# Minibinder variants against a putative phage-related protein

The target is a putative phage-related protein from Enterobacterales, or possibly one domain of it.

Target sequence: MTHPAEIPAQPVVRDRWGGWTHPAFFEPARGEFEAPGEFTAWLAEHHLVSATTWMENEVDEWQMARFRQTGSCSDWSPSRPPGDDWFTGSIHDTEDGPVCIWLRPCRDKDAA

Starting binder sequence: SVEAVREIYRSVLAEFFYIKDLLARTGSSEEKKEYAAIAKILFGIIKELKVLYWIMEEEERRRRQ

Co-folded model of the target and the binder:
Amino acid sequence: MTHPAEIPAQPVVRDRWGGWTHPAFFEPARGEFEAPGEFTAWLAEHHLVSATTWMENEVDEWQMARFRQTGSCSDWSPSRPPGDDWFTGSIHDTEDGPVCIWLRPCRDKDAA
Amino acid sequence: SVEAVREIYRSVLAEFFYIKDLLARTGSSEEKKEYAAIAKILFGIIKELKVLYWIMEEEERRRRQ
């Protein structure tokens, strides 16, 4: 049973565009664009640390060209960051290309 | 139709990447502002078309039971 204060990892089932967002993932208060520092505050509120992986930094130019032609990153398998306990927060497209936001629980050594 | 939405989606997608290329090539700060604004609008349209495409596919699947 999931504790009320925890955001548990969930199975990632990507849509036809290659996107997926955890049901409890951050939503900006104003909907479309984040207020400065809003995501950082959300992470602190939920005792999470994030890491970001960009498709363009991991795949060859053939795969990026295919993404530009189709708008889909479904053939991209985002690299998990080093360390334990990382789970997927969101895989989504941006104006600068696809990104994967990884989340993990904050640890005592992260706070120190 | 799903086909019509797909055709519009491909057209907007191509235009978005064309504008991104112009943005990357310009040295004019005024043109950068203009192209960035256009790119933002096109990206928003792409997001809406993806949602519409998904809705139409769900409607077709529902009709098949």
């Amino acid at each position: 049973m999931t504790h009320p204060a925890e955001i548990p990892a969930q199975p990632v089932v990507r849509d036809r565009w290659g996107g997926w967002t955890h049901p409890a993932f951050f939503e900006p208060a104003r909907g479309e664009f984040e207020a400065p520092g809003e995501f950082t505050a959300w992470l602190a509120e939920h005792h999470l640390v994030s890491a970001t992986t960009w498709m363009e930094n991991e795949v060859d130019e053939w795969q990026m060209a295919r993404f530009r032609q189709t708008g889909s990153c479904s053939d991209w398998s985002p690299s998990r960051p080093p360390g334990d306990d990382w789970f997927t927060g969101s895989i989504h497209d941006t104006e600068d290309g696809p990104v994967c936001i990884w989340l993990r629980p904050c640890r005592d050594k992260d706070a120190a | 139709s799903v086909e019509a939405v797909r055709e519009i989606y491909r057209s907007v997608l191509a235009e978005f990447f064309y504008i991104k290329d112009l943005l990357a090539r310009t040295g004019s700060s005024e043109e950068k502002k203009e192209y960035a604004a256009i790119a933002k609008i096109l990206f928003g349209i792409i997001k809406e078309l993806k949602v519409l495409y998904w809705i139409m596919e769900e409607e077709e699947r529902r009709r098949r039971q």

Every structure and outcome described here is computed rather than measured, so all statements about binding are predictions.

## Phe16His

Q: Phe16, in the binder's first helix, rests against target Glu95. How does Phe16His fare?

A: It is inferior by the score, so the starting design remains the best design so far. No reliable binding pose emerges. Histidine, smaller and more polar, may cover the glutamate's carbon chain less well.

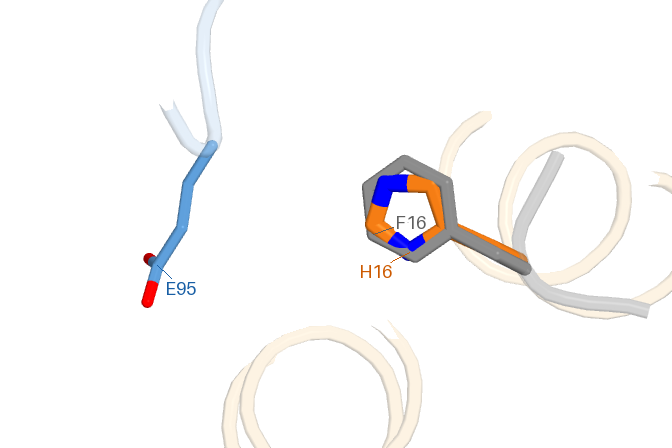
Phe16His near target Glu95, with the old side chain gray, the new one orange and target residues blue. In every panel, a dashed line is a polar contact in that particular model; only those that persist from model to model count as bonds in the text.

## Phe43Ile

Q: Phe43, in the binder's second helix, lies across target Asp93, Thr94 and Glu95. What does Phe43Ile do?

A: The variant is far inferior by the score, and its placement is uncertain. Isoleucine is also hydrophobic, which suggests that this target loop favors the breadth of a flat ring.

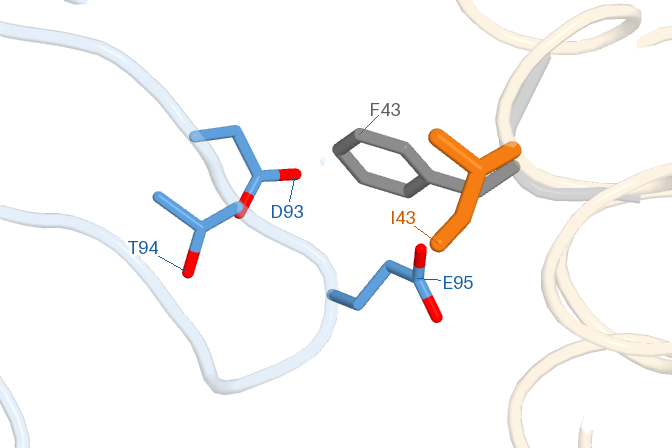
Phe43Ile overlaid on the earlier pose, beside target Asp93, Thr94 and Glu95.

## Phe17Pro

Q: Binder Phe17 leans on Arg68 in a target helix. What follows from Phe17Pro?

A: By the score, this variant is inferior, and it has no dependable pose. Proline removes the ring and lacks a backbone hydrogen-bond donor, so it may also distort the binder's first helix.

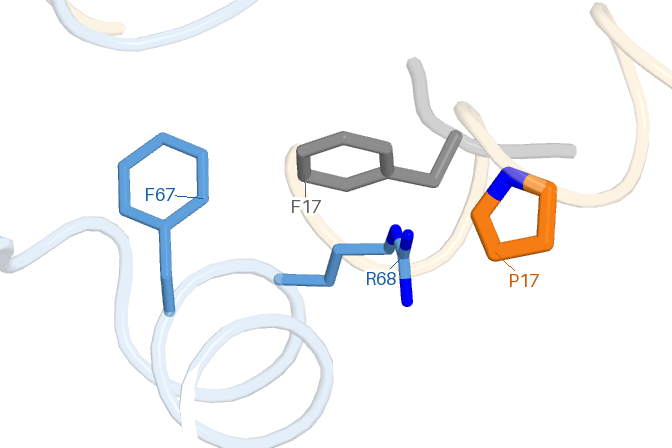
Phe17Pro overlaid on the earlier pose, near target Phe67 and Arg68.

## Phe16Leu and Lys50Arg

Q: Binder Phe16 touches target Glu95, while Lys50, in the second helix, lies against target Trp17 and forms a salt bridge with Asp93. How do Phe16Leu and Lys50Arg fare together?

A: The pair is far inferior by the score and cannot be placed reliably. Arginine keeps the charge, but its broader tip may fit poorly. Losing the ring at position 16 could also contribute.

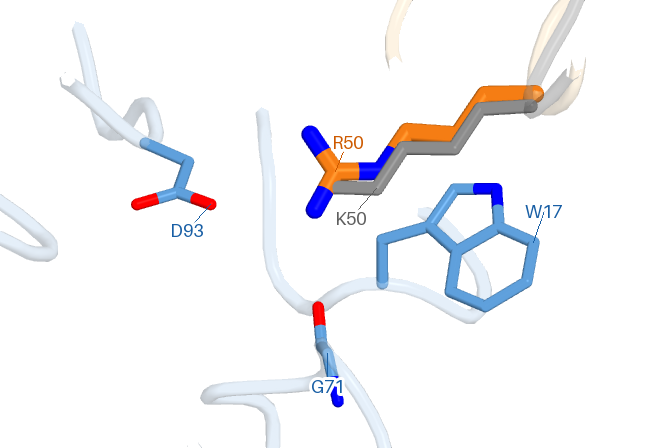
Lys50Arg overlaid on the earlier pose, among target Trp17, Gly71 and Asp93.

## Leu13Phe and Lys50Arg

Q: Leu13, in the binder's first helix, nestles against target Thr70 and Gly71. What if Leu13Phe accompanies Lys50Arg, which replaces the lysine contacting target Trp17 and Asp93?

A: The result is far inferior by the score, with no trustworthy pose. Both mutations add bulk, so crowding is plausible, though neither is tested alone.

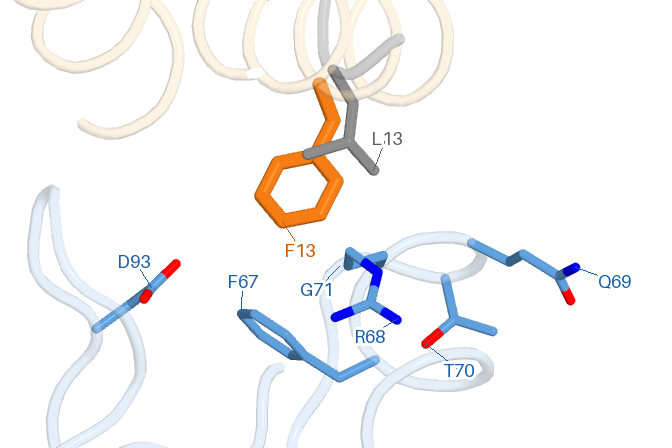
Leu13Phe beside target residues Phe67 through Gly71 and Asp93.

## Lys20Glu and Lys40Gly

Q: Binder Lys20, in the first helix, hydrogen-bonds to the backbone of target Glu95 and pairs with Asp96. Binder Lys40, in the second, only grazes Glu95. What comes of Lys20Glu with Lys40Gly?

A: This variant is far inferior by the score, and its contacts are uncertain. The acidic target loop probably repels Glu20, while flexible glycine may loosen the helix.

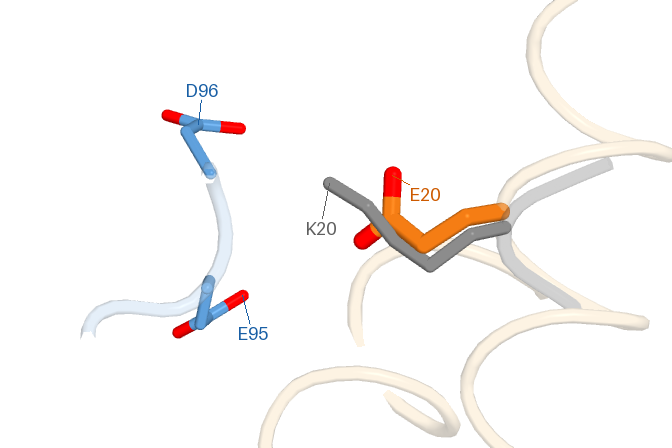
Lys20Glu overlaid on the earlier pose, facing target Glu95 and Asp96.

## Phe17Asp and Lys50Ile

Q: Binder Phe17 meets target Arg68, and binder Lys50 meets target Trp17 and Asp93. How do Phe17Asp and Lys50Ile perform?

A: Together they are far inferior by the score, yielding no credible pose. Isoleucine cannot form a salt bridge and aspartate offers little packing surface, so either could be responsible.

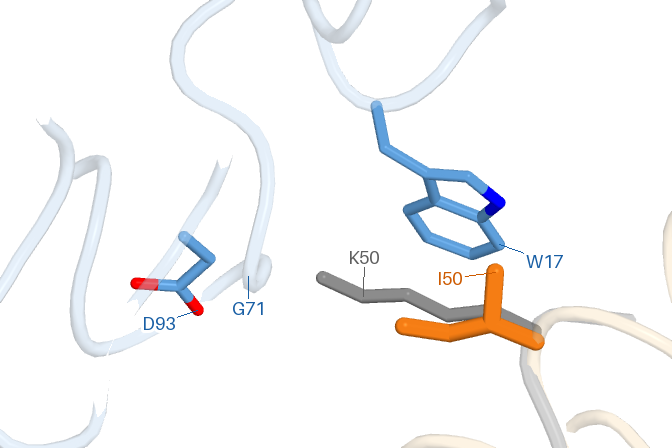
Lys50Ile overlaid on the earlier pose, with target Trp17, Gly71 and Asp93.

## Lys50Tyr

Q: Lys50Tyr places an aromatic ring where the binder's lysine contacts target Trp17 and Asp93. What is the effect?

A: Tyrosine is far inferior by the score, and the binder's position is unresolved. The site seems to favor lysine's combination of a slender chain along the tryptophan and a positive tip at the aspartate.

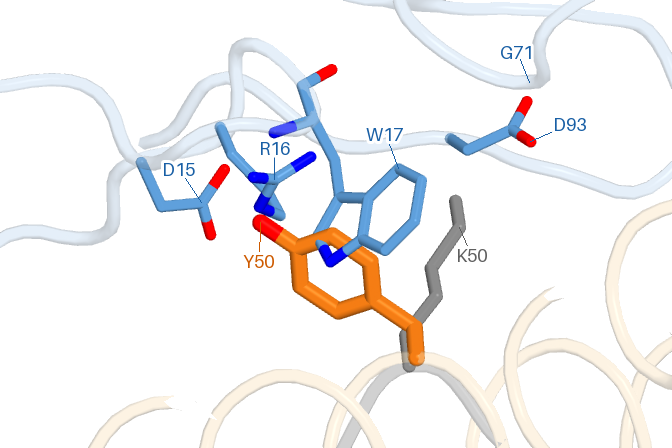
Lys50Tyr overlaid on the earlier pose, near target Asp15, Arg16, Trp17, Gly71 and Asp93.

## Leu13Tyr

Q: Binder Leu13 sits on target Thr70 and Gly71. Where does Leu13Tyr rank?

A: By the score it is far inferior, without a reliable pose. A large ring may not fit so close to the target backbone, a reading also consistent with the variant containing Leu13Phe.

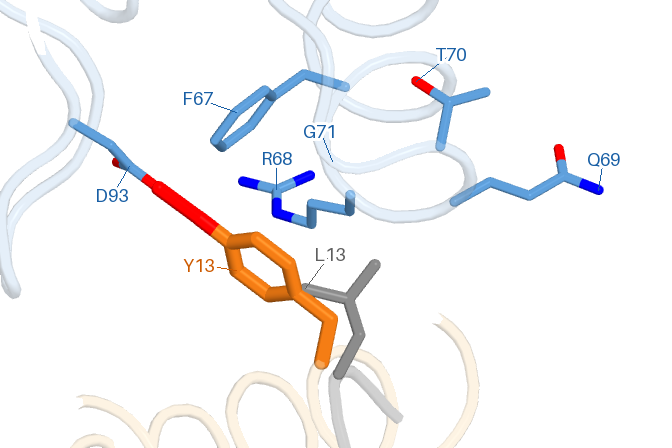
Leu13Tyr beside target residues Phe67 through Gly71 and Asp93.

## Lys40Leu

Q: Binder Lys40 makes only glancing contact with target Glu95. What happens with Lys40Leu?

A: The mutation is inferior by the score and leaves the pose in doubt. So faint a contact does not explain this, although longer-range attraction to the acidic loop might.

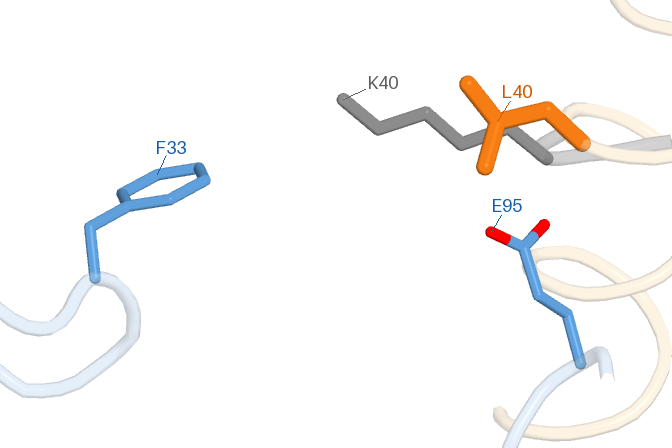
Lys40Leu near target Phe33 and Glu95.

## Tyr9Arg and Phe16His

Q: Tyr9, in the binder's first helix, packs against target Trp17 and hydrogen-bonds to the Thr70 backbone, while binder Phe16 covers target Glu95. How does Tyr9Arg with Phe16His compare?

A: It is far inferior by the score, with no dependable placement. Phe16His alone costs less, suggesting that Tyr9Arg adds harm, perhaps by removing aromatic packing against Trp17.

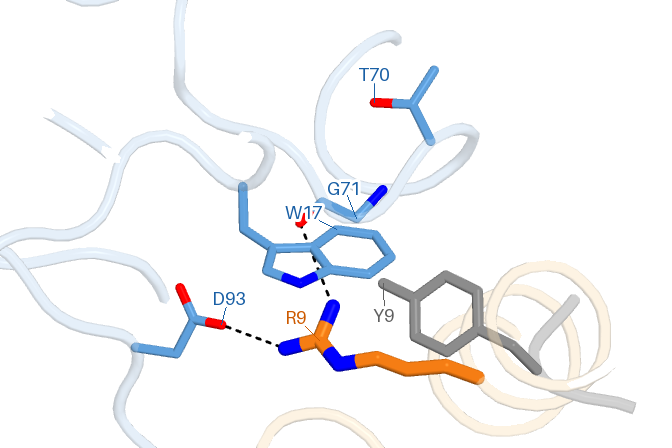
Tyr9Arg with target Trp17, Thr70, Gly71 and Asp93.

## Phe17Glu

Q: The ring of binder Phe17 lies against target Arg68. What does Phe17Glu bring?

A: Glutamate proves far inferior by the score, and no convincing pose appears. Opposite charges could pair in principle, but this arginine seems better suited by a flat, nonpolar face.

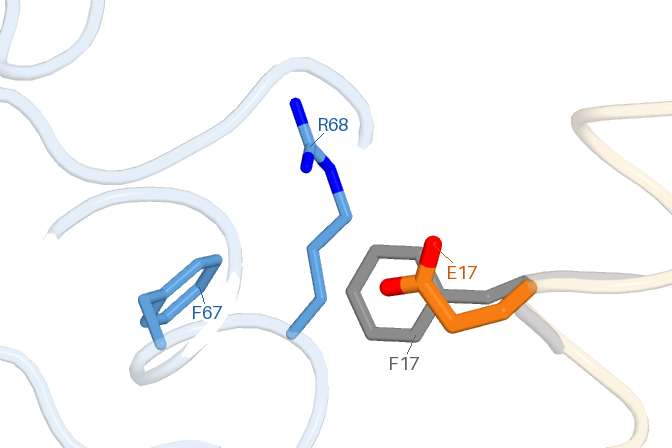
Phe17Glu overlaid on the earlier pose, near target Phe67 and Arg68.

## Lys40Val and Phe43Ser

Q: Binder Lys40 brushes target Glu95, and binder Phe43 spans target Asp93 through Glu95. What results from Lys40Val plus Phe43Ser?

A: The combination is far inferior by the score, and its contacts cannot be assigned. Serine probably leaves the loop uncovered, and valine's low helix preference may add to the cost.

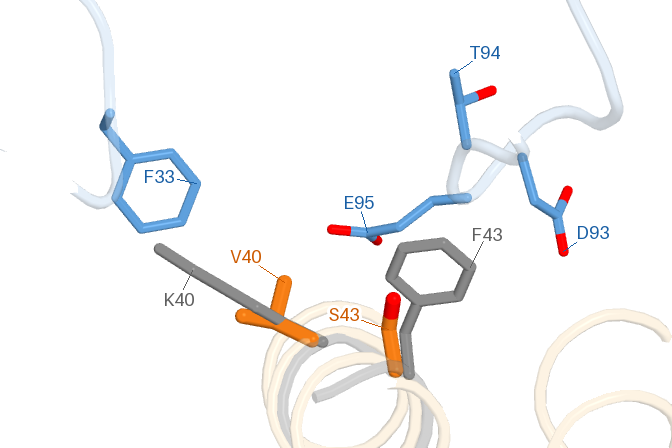
Phe43Ser and Lys40Val overlaid on the earlier pose, with target Phe33 and Asp93 through Glu95.

## Phe17Glu and Phe43Asn

Q: Phe17Glu and Phe43Asn replace the binder rings touching target Arg68 and Asp93 through Glu95, respectively. How does this variant do?

A: It is far inferior by the score and lacks a settled pose. Phe17Glu alone already causes a large drop, so this pair says little about asparagine.

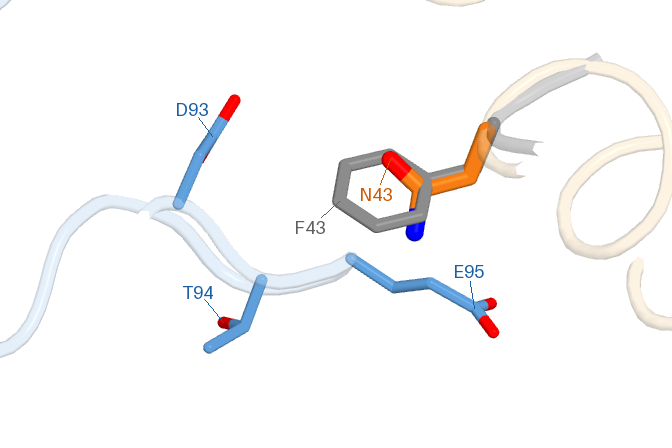
Phe43Asn overlaid on the earlier pose, beside target Asp93, Thr94 and Glu95.

## Lys40Gly and Phe43His

Q: Binder Lys40 skims target Glu95, while binder Phe43 covers that residue, Asp93 and Thr94. What about Lys40Gly with Phe43His?

A: By the score, the pair is far inferior, with uncertain placement. Histidine's ring may be too small or polar, but its effect cannot be separated from glycine's.

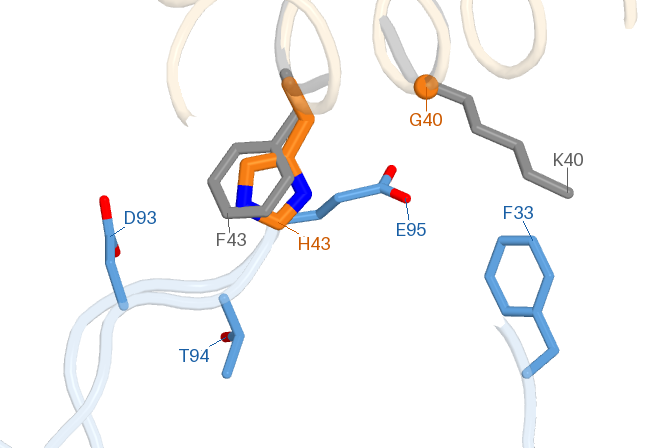
Phe43His and Lys40Gly overlaid on the earlier pose, with target Phe33 and Asp93 through Glu95.

## Phe43Asn

Q: Binder Phe43 rests on target Asp93, Thr94 and Glu95. What does Phe43Asn do by itself?

A: It is far inferior by the score, giving no reliable pose. Like the other replacements here, it points to a need for a broad, nonpolar ring. The starting design is still the best design so far.

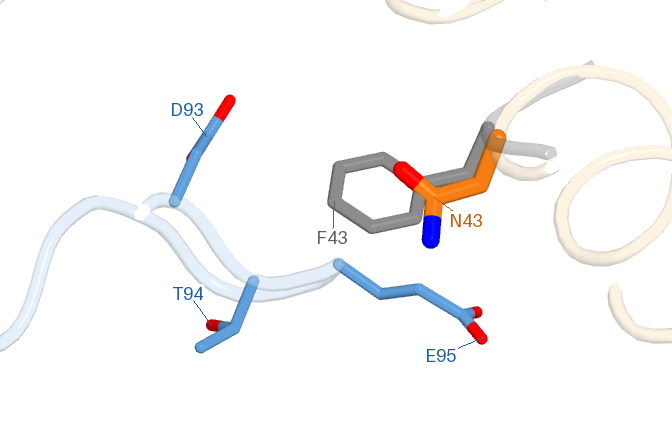
Phe43Asn alone, overlaid on the earlier pose by target Asp93, Thr94 and Glu95.

## Arg6Glu

Q: Arg6, in the binder's first helix, has no consistent contact with the target. How does Arg6Glu fare?

A: This variant is superior by the score and becomes the best design so far. Glu6 forms a salt bridge with target Arg16, so the charge reversal plausibly turns repulsion into attraction.

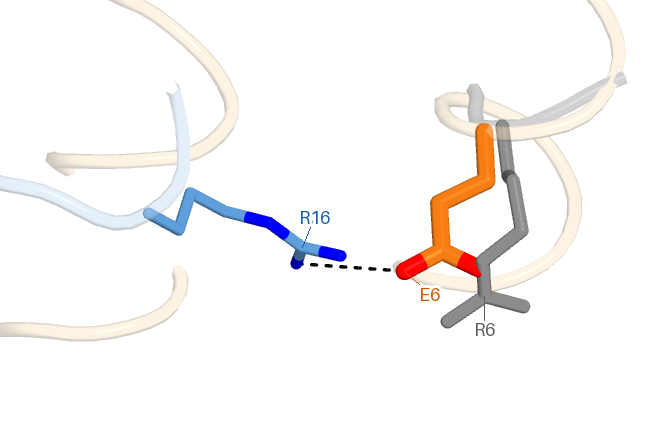
Arg6Glu beside target Arg16.

## Tyr53Ile and Trp54Met

Q: In the binder's second helix, Tyr53 packs against target Arg16 and Trp17 and hydrogen-bonds to Arg16, while binder Trp54 has no lasting target contact. What happens when Tyr53Ile and Trp54Met join Arg6Glu?

A: The result is far superior by the score, and both mutations are carried forward. Ile53 keeps only the Trp17 contact, while Met54 settles against target Asp15, Arg16 and Trp17. Binder Lys50 gains hydrogen bonds from its own backbone to Trp17 and from its side chain to the target's Gly71 backbone, and binder Glu57 now packs against Arg16. Slimmer side chains may let the helix sit more snugly, though neither mutation can be credited alone.

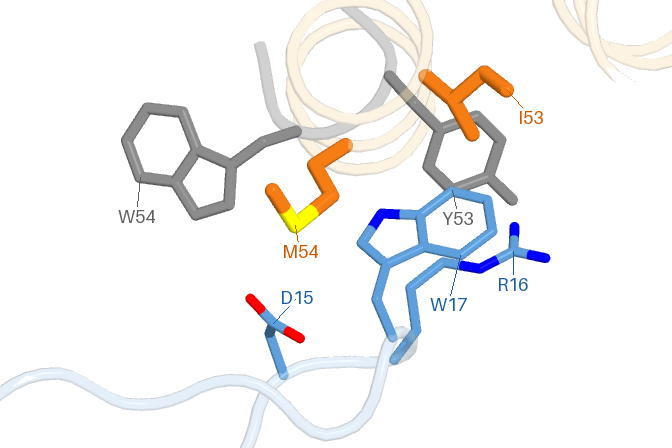
Tyr53Ile and Trp54Met with target Asp15, Arg16 and Trp17.

## Glu6Met and Tyr9Phe

Q: In the best design so far, Glu6 pairs with target Arg16. Binder Tyr9 touches target Trp17 and Thr70 and hydrogen-bonds to the latter's backbone. What do Glu6Met and Tyr9Phe do?

A: By the score, the variant is superior, and both mutations are kept. Met6 only brushes Arg16 and Trp17, and Phe9 retains the Trp17 packing. The position 6 salt bridge, the position 9 contacts with Thr70 and binder Glu57's packing against Arg16 all disappear, so the contacts do not explain the gain. Burying fewer polar groups may help, but the two mutations are not tested separately.

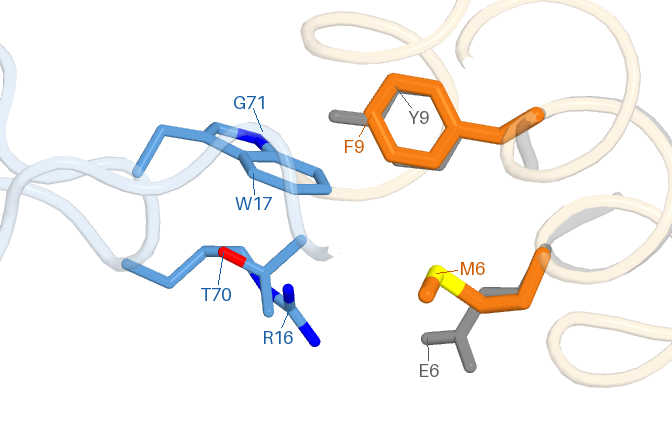
Tyr9Phe and Glu6Met with target Arg16, Trp17, Thr70 and Gly71.

## The best design overall

The best design carries Arg6Met, Tyr9Phe, Tyr53Ile and Trp54Met relative to the start. It is far superior to the start by the score, and its interface is predicted with confidence.

Final binder sequence: SVEAVMEIFRSVLAEFFYIKDLLARTGSSEEKKEYAAIAKILFGIIKELKVLIMIMEEEERRRRQ

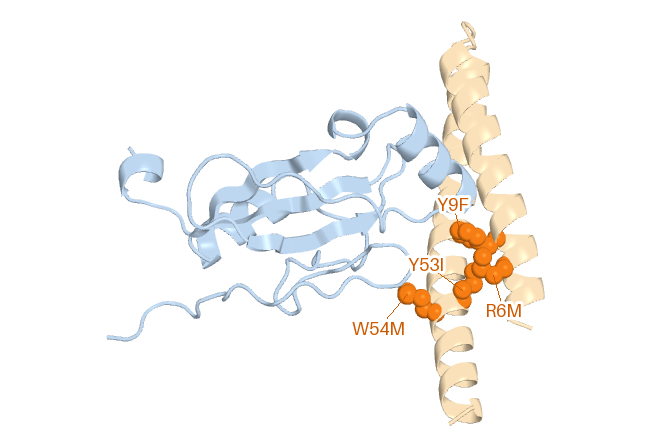
The whole final complex, with the target pale blue, the binder pale orange and side chains that differ from the start as orange spheres.

## What this target wants from a binder

Around target Asp15, Arg16 and Trp17, the predictions favor nonpolar packing from a ring at binder position 9 and the pair Ile53 and Met54, with binder Glu57 forming a salt bridge to Arg16. Binder Lys50 appears central, linking target Trp17, Gly71 and Asp93. At position 6, designs with glutamate or methionine outrank the start with its arginine, so a salt bridge there seems optional.

Along target Phe67 through Gly71, the favored binder residues are a compact Leu13 and an aromatic Phe17. At the acidic target loop from Asp93 to Asp96, they are the rings of Phe16 and Phe43 and the positive Lys20, with Lys40 nearby. Binder Lys47 also pairs with target Glu32 in the final model, though no variant tests it.

The predictions disfavor replacing the binder's phenylalanines at 16, 17 and 43, enlarging Leu13, or exchanging Lys40 or Lys50. Arginine at 9 and glutamate at 20 also look best avoided, although both appear only alongside another mutation.